# An antibody against the acidic loops of a head decoration protein

The surface covered by this antibody was mostly loop, with exposed glutamates lying among prolines, threonines and open stretches of backbone. It belonged to the head decoration protein from Odoribacter splanchnicus, and the binder was an Fv, a pair of heavy and light variable domains.

Target sequence: MTVVNLVNEPQGVITGNDNIVIVNYFDGIRGGRSLDLTGYTEKFVKAGHILIETSDGKIQPLPVSEEAYTPLGNESASKYYGVLVATIPASKPFAAIMTRGTINPKAAPYTMSAELIAALKTALPLIDYQED

Starting antibody: VH: EVQLVESGGGVVQPGGSLRLSCAVSGFTSSFIVLHWVRQAPGKGLDWVSLIRWDLGITYYADSVKGRFTISRDSSKNSLYLQMNSLRTEDTALYYCAKNPEPTPGSSNLGMDIWGQGTMVTVSS VL: DIQMTQSPSSLSASVGDRVTITCRASQSIDIKLNWYQQKPGKAPKLLIYVADKLQSGVPSRFSGSGSGTDFTLTISSLQPEDFATYYCQQTESKTRTFGPGTKVDIK

All structures and binding outcomes here were computed, and none was checked by experiment. Numbering is sequential along each chain, not an antibody scheme. Binder residues are marked heavy or light, and unmarked ones belong to the target. Each variant was made from the baseline, the best design so far.

## The glutamates along the site

As a variant of the starting design, light K32→R + light R96→G was a weaker predicted binder. Light R32 kept the lysine's salt bridge to E42 and added a hydrogen bond to the T41 backbone. Glycine, however, could not replace the salt bridge from light R96 to E66, a loss that probably outweighed the gain.

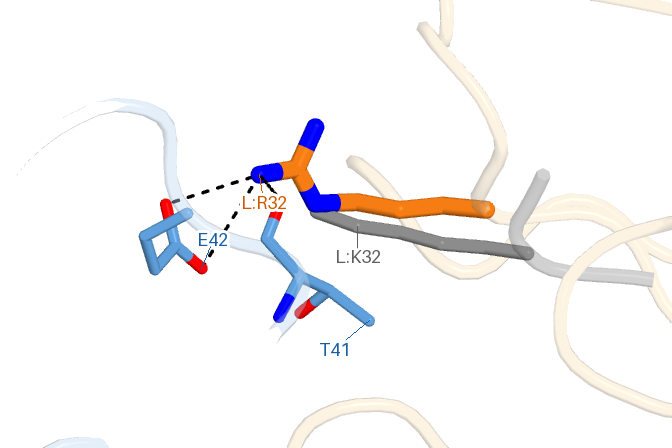
Light K32→R is shown by T41 and E42, with the old side chain gray, the new one orange and target residues blue. The close-ups each come from a single predicted structure, whose polar contacts are dashed; the text counts only contacts that most of the models share.

The heavy V33→F + heavy N99→H variant was expected to bind far less tightly than the baseline. Heavy V33 had rested against E66, which heavy N99 only grazed. Larger rings may have crowded that glutamate, but no reliable bound structure emerged to show it.

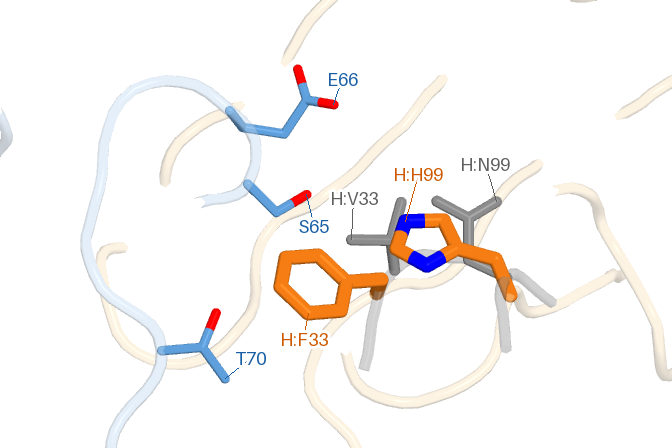
Heavy V33→F + heavy N99→H is shown with S65, E66 and T70.

The thing to know about heavy F31→Y + heavy N108→H was that it strengthened the predicted interaction. In CDR-H1, tyrosine preserved the ring's packing against T70, P71 and E115 while adding a hydrogen bond to E115. Heavy H108 brushed E42, where asparagine had made no lasting contact. The new hydroxyl offered a plausible explanation, though neither replacement was tried alone. Both entered the baseline.

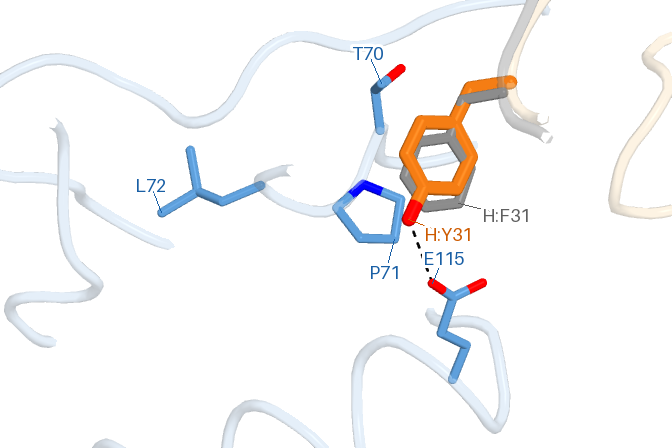
Heavy F31→Y is shown with T70, P71, L72 and E115.

## The target loop around E66

Relative to the new baseline, heavy R52→K + heavy S107→V was predicted to bind far worse. The arginine, in CDR-H2, had hydrogen-bonded to the backbone of S65, A68 and Y69, whereas lysine merely lay against S65 and E66. Heavy V107 also lost the serine's contact with V64. Positive charge alone seemed a poor substitute for arginine's broad array of hydrogen bond donors.

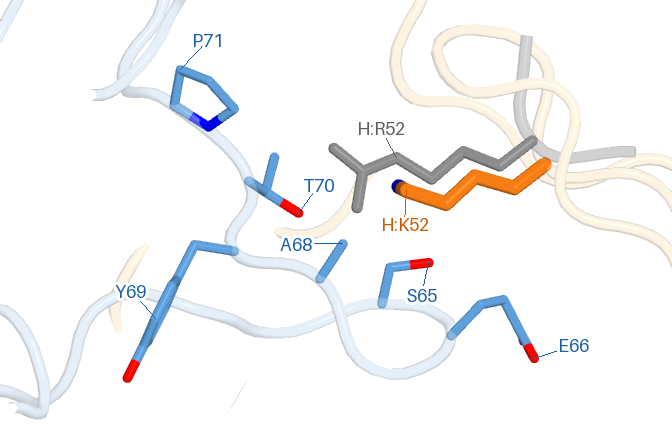
Heavy R52→K is shown with S65, E66, A68 and Y69.

As a variant of the baseline, heavy V33→T + light K94→R was a stronger predicted binder. Threonine, nearly the shape of valine, kept the packing on E66 and added a hydrogen bond to it. In CDR-L3, arginine formed a salt bridge with E67, where lysine had found no steady partner. Each gave an acidic side chain a suitable neighbor, so either could have helped. Both were carried forward.

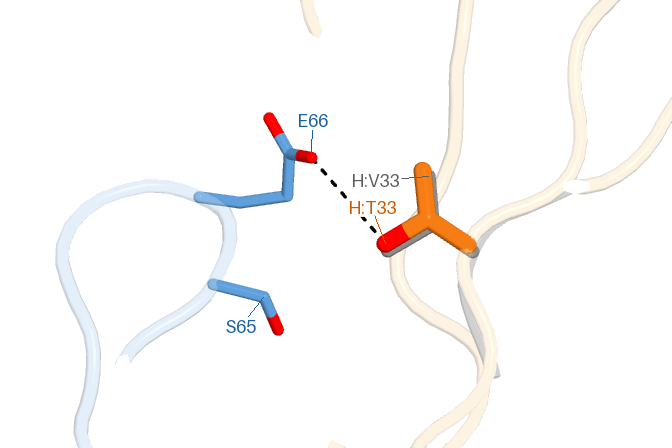
Heavy V33→T is shown beside S65 and E66.

The heavy T33→N + heavy L55→N + heavy I57→P variant was expected to bind much less tightly. Heavy N33 hydrogen-bonded to S65 instead of E66, heavy N55 gave up the leucine's packing on S113, and heavy P57 lost faint contacts with E66 and A68. The antibody also shifted on the target, and heavy R52 lost its bonds to S65 and A68. New contacts, including heavy W53 against P71 and S113, apparently did not compensate.

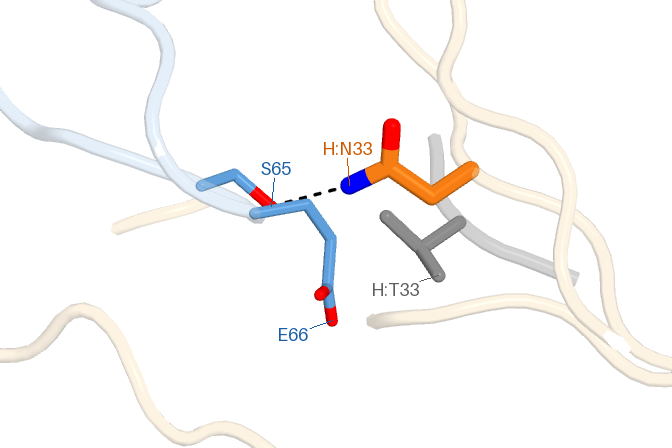
Heavy T33→N is shown beside S65 and E66.

The main point about heavy L50→I + heavy R52→A was that it greatly weakened the modelled interaction. Both new side chains still touched E66, but alanine could not hydrogen-bond to the loop as arginine had, and heavy T33 switched its bond from E66 to S65. Removing the arginine was the likelier cause.

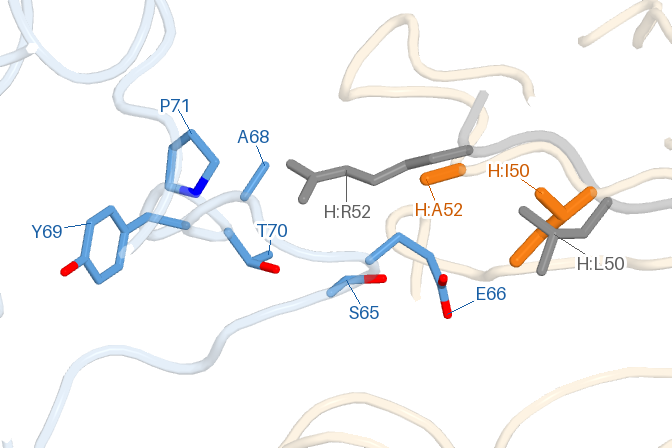
Heavy L50→I + heavy R52→A is shown with S65, E66, A68 and Y69.

## CDR-H3 and neighboring loops

Relative to the baseline, heavy R52→D + heavy G105→H was predicted to bind far worse. Aspartate put a negative charge where arginine had gripped the acidic loop, and histidine replaced a CDR-H3 glycine whose backbone had bonded to that of T41. Charge repulsion was plausible, but the complex was too uncertain for its contacts to be read.

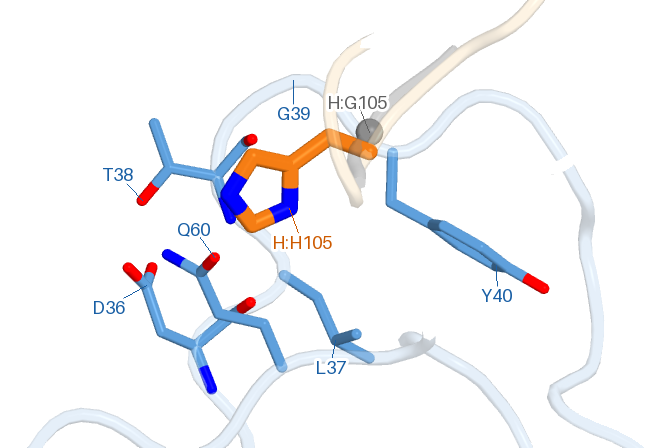
Heavy G105→H is shown with D36, T38, Y40 and Q60.

As a variant of the baseline, heavy R52→Q + heavy T103→Y was a much weaker predicted binder. Glutamine lacked the charge and reach of the loop-binding arginine, and tyrosine added bulk where threonine had only skimmed P63. Again the antibody could not be placed reliably, leaving the cause open.

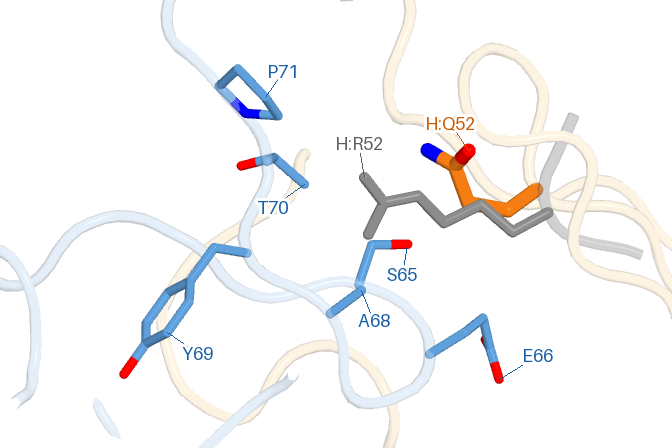
Heavy R52→Q is shown with S65, E66, A68 and Y69.

The heavy T103→D + heavy G105→T + light V50→D variant was expected to bind far less tightly. Heavy D103 stayed at the edge of P63, heavy T105 lost the backbone bond to T41, and light D50 only grazed T41, where valine had packed. Heavy P102 also left P63 and S65. Extra carboxylates may have been unwelcome on such an acidic surface.

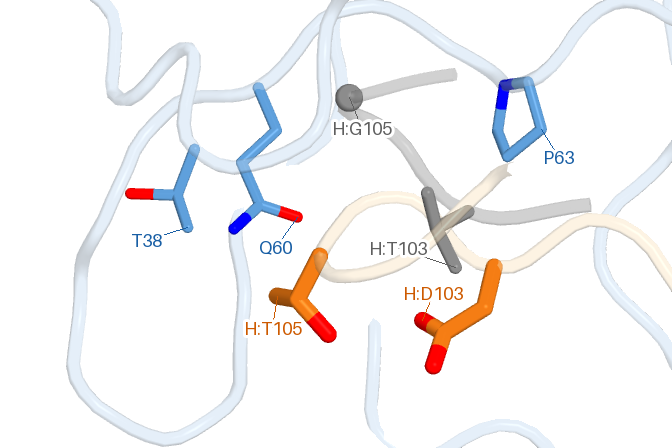
Heavy T103→D + heavy G105→T is shown with T38, Q60 and P63, the old binder overlaid on the new pose.

The thing to know about heavy T103→A + heavy S106→T was that it weakened the predicted interaction. Heavy A103 remained marginal at P63, while heavy T106 exchanged packing on T41 for a hydrogen bond to the G39 backbone. CDR-H3 gained other bonds, to Y40 and T41, but heavy P102 came off P63 and S65, and heavy P104 traded P61 for I52. The original proline packing may have been worth more than the added bonds.

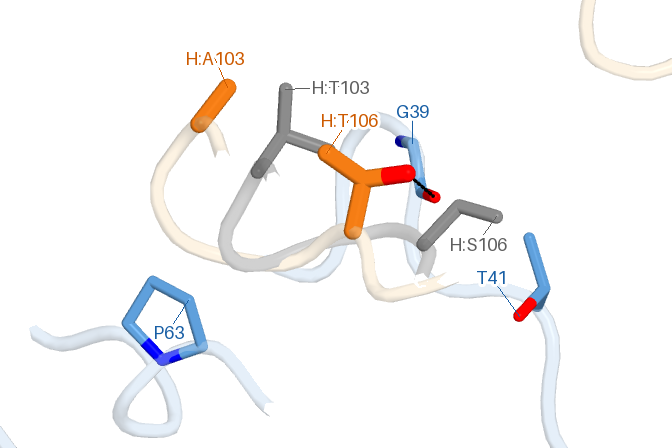
Heavy T103→A + heavy S106→T is shown with G39, T41 and P63.

Relative to the baseline, heavy I57→L + heavy P104→V + heavy G105→A was predicted to bind worse. Heavy L57 was peripheral, as the isoleucine had been. Proline had covered Q60, P61 and P63, but valine kept only Q60, and alanine lost the glycine's backbone bond to T41. Heavy T33 also lost its bond to E66, suggesting a poorer fit beyond CDR-H3.

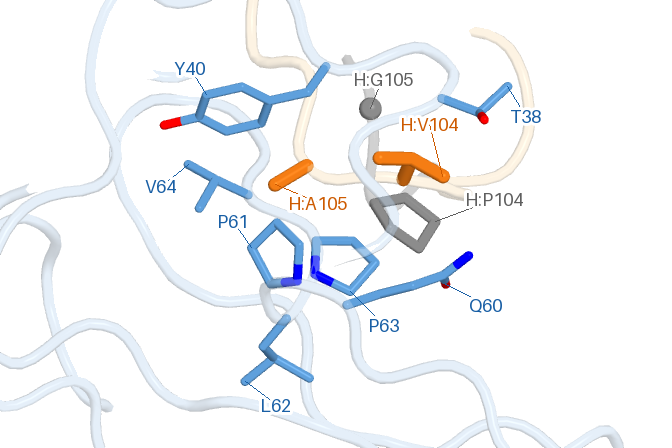
Heavy P104→V + heavy G105→A is shown with Y40, Q60, P61, P63 and V64.

As a variant of the baseline, heavy E101→P + heavy G105→K + heavy S106→N was a stronger predicted binder. Lysine retained the backbone bond to T41, lay along D36, T38 and Y40, formed a salt bridge with D36 and hydrogen-bonded to the T38 backbone. Heavy N106 packed on T41 as serine had, while heavy S107 lost a bond to V64. Neither residue at heavy position 101 held a target contact, though proline removed a negative charge and may have stiffened the loop. The lysine was the most visible explanation, but it was not isolated. All three replacements joined the baseline.

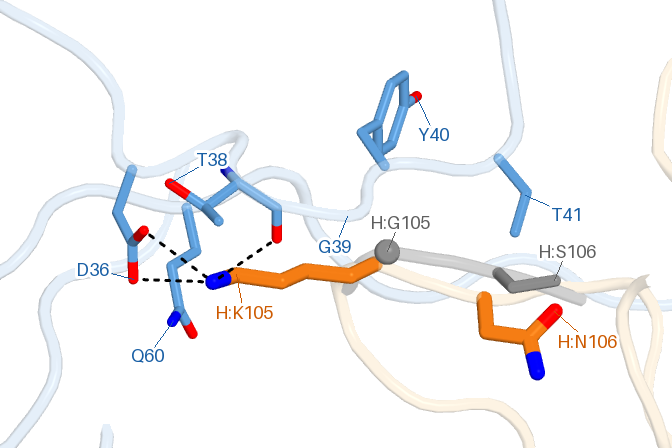
Heavy G105→K + heavy S106→N is shown with D36, T38, Y40 and T41.

## The patch around P63

The heavy R52→Q + heavy P102→I variant was expected to bind less tightly than this baseline. Glutamine hydrogen-bonded to S65 but made none of the arginine's backbone bonds. Isoleucine kept the proline's contacts with P63, V64 and S65 and lost T70, while heavy Y31 let go of E115. The result again suggested a need for arginine, although it was never replaced on its own.

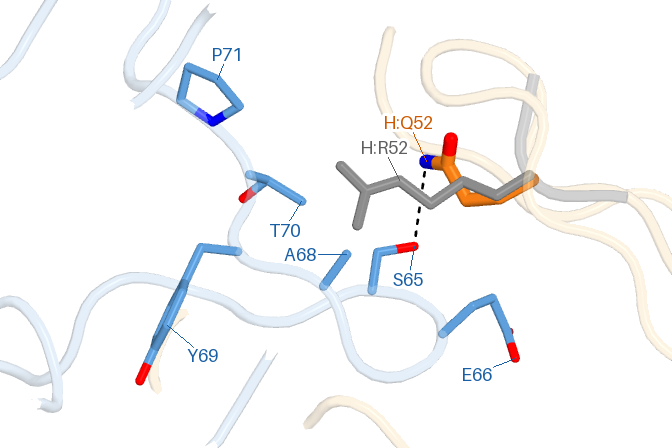
Heavy R52→Q is shown with S65, E66, A68, Y69 and T70.

The main point about heavy T33→V + heavy P104→I + light K32→N was that it sharply weakened the computed interaction. Valine still touched E66 but could not hydrogen-bond to it, and light N32 forfeited the salt bridge to E42. Heavy I104 held Q60 and P61 while exchanging P63 for L37. Taking polar partners from both glutamates probably contributed.

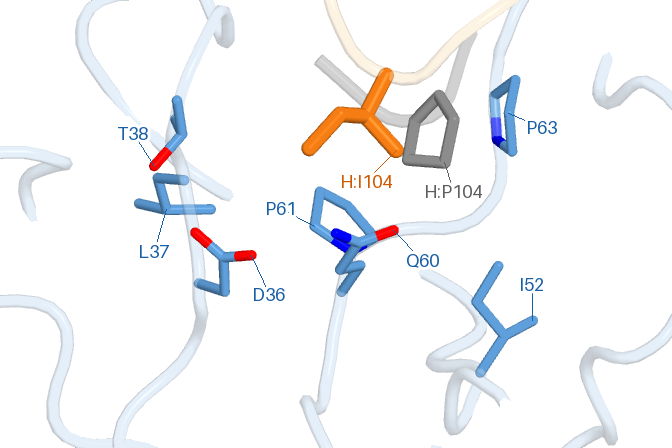
Heavy P104→I is shown with L37, Q60, P61 and P63.

## The whole interface

The best design combined heavy F31→Y + heavy V33→T + heavy E101→P + heavy G105→K + heavy S106→N + heavy N108→H + light K94→R, and was predicted to bind far better than the start.

Final antibody: VH: EVQLVESGGGVVQPGGSLRLSCAVSGFTSSYITLHWVRQAPGKGLDWVSLIRWDLGITYYADSVKGRFTISRDSSKNSLYLQMNSLRTEDTALYYCAKNPPPTPKNSHLGMDIWGQGTMVTVSS VL: DIQMTQSPSSLSASVGDRVTITCRASQSIDIKLNWYQQKPGKAPKLLIYVADKLQSGVPSRFSGSGSGTDFTLTISSLQPEDFATYYCQQTESRTRTFGPGTKVDIK

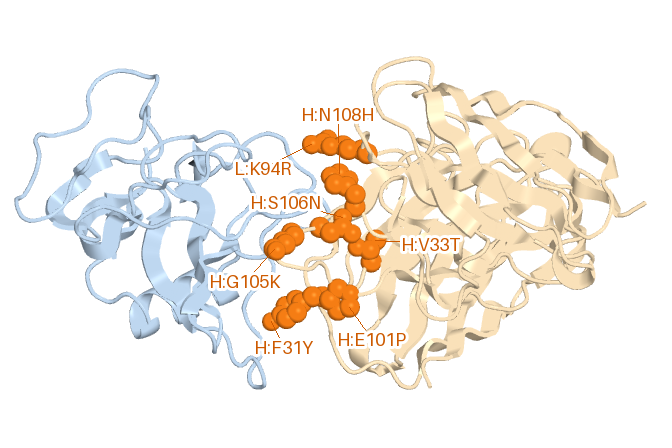
The final complex is shown with the target pale blue, the binder pale orange and side chains that differ from the start as orange spheres.

The predictions favored positive charges and hydrogen bond donors placed against the target's acids and exposed backbone. Arginine at heavy position 52 held the backbone around E66, while the small hydroxyl-bearing heavy T33 and the charged light R96 met that glutamate itself. Light R94 paired with E67, light K32 and heavy H108 with E42, and heavy Y31 offered E115 both a ring and a hydroxyl.

In CDR-H3, they favored prolines at heavy positions 102 and 104 against the patch around P63, and a long, basic lysine at heavy position 105 that reached D36 without giving up the backbone bond to T41. Because replacements always came in groups, the warnings remained inferences: the predictions went against variants that replaced heavy R52, enlarged heavy position 33, added acidic side chains, disturbed the proline packing or stripped a target glutamate of a polar partner.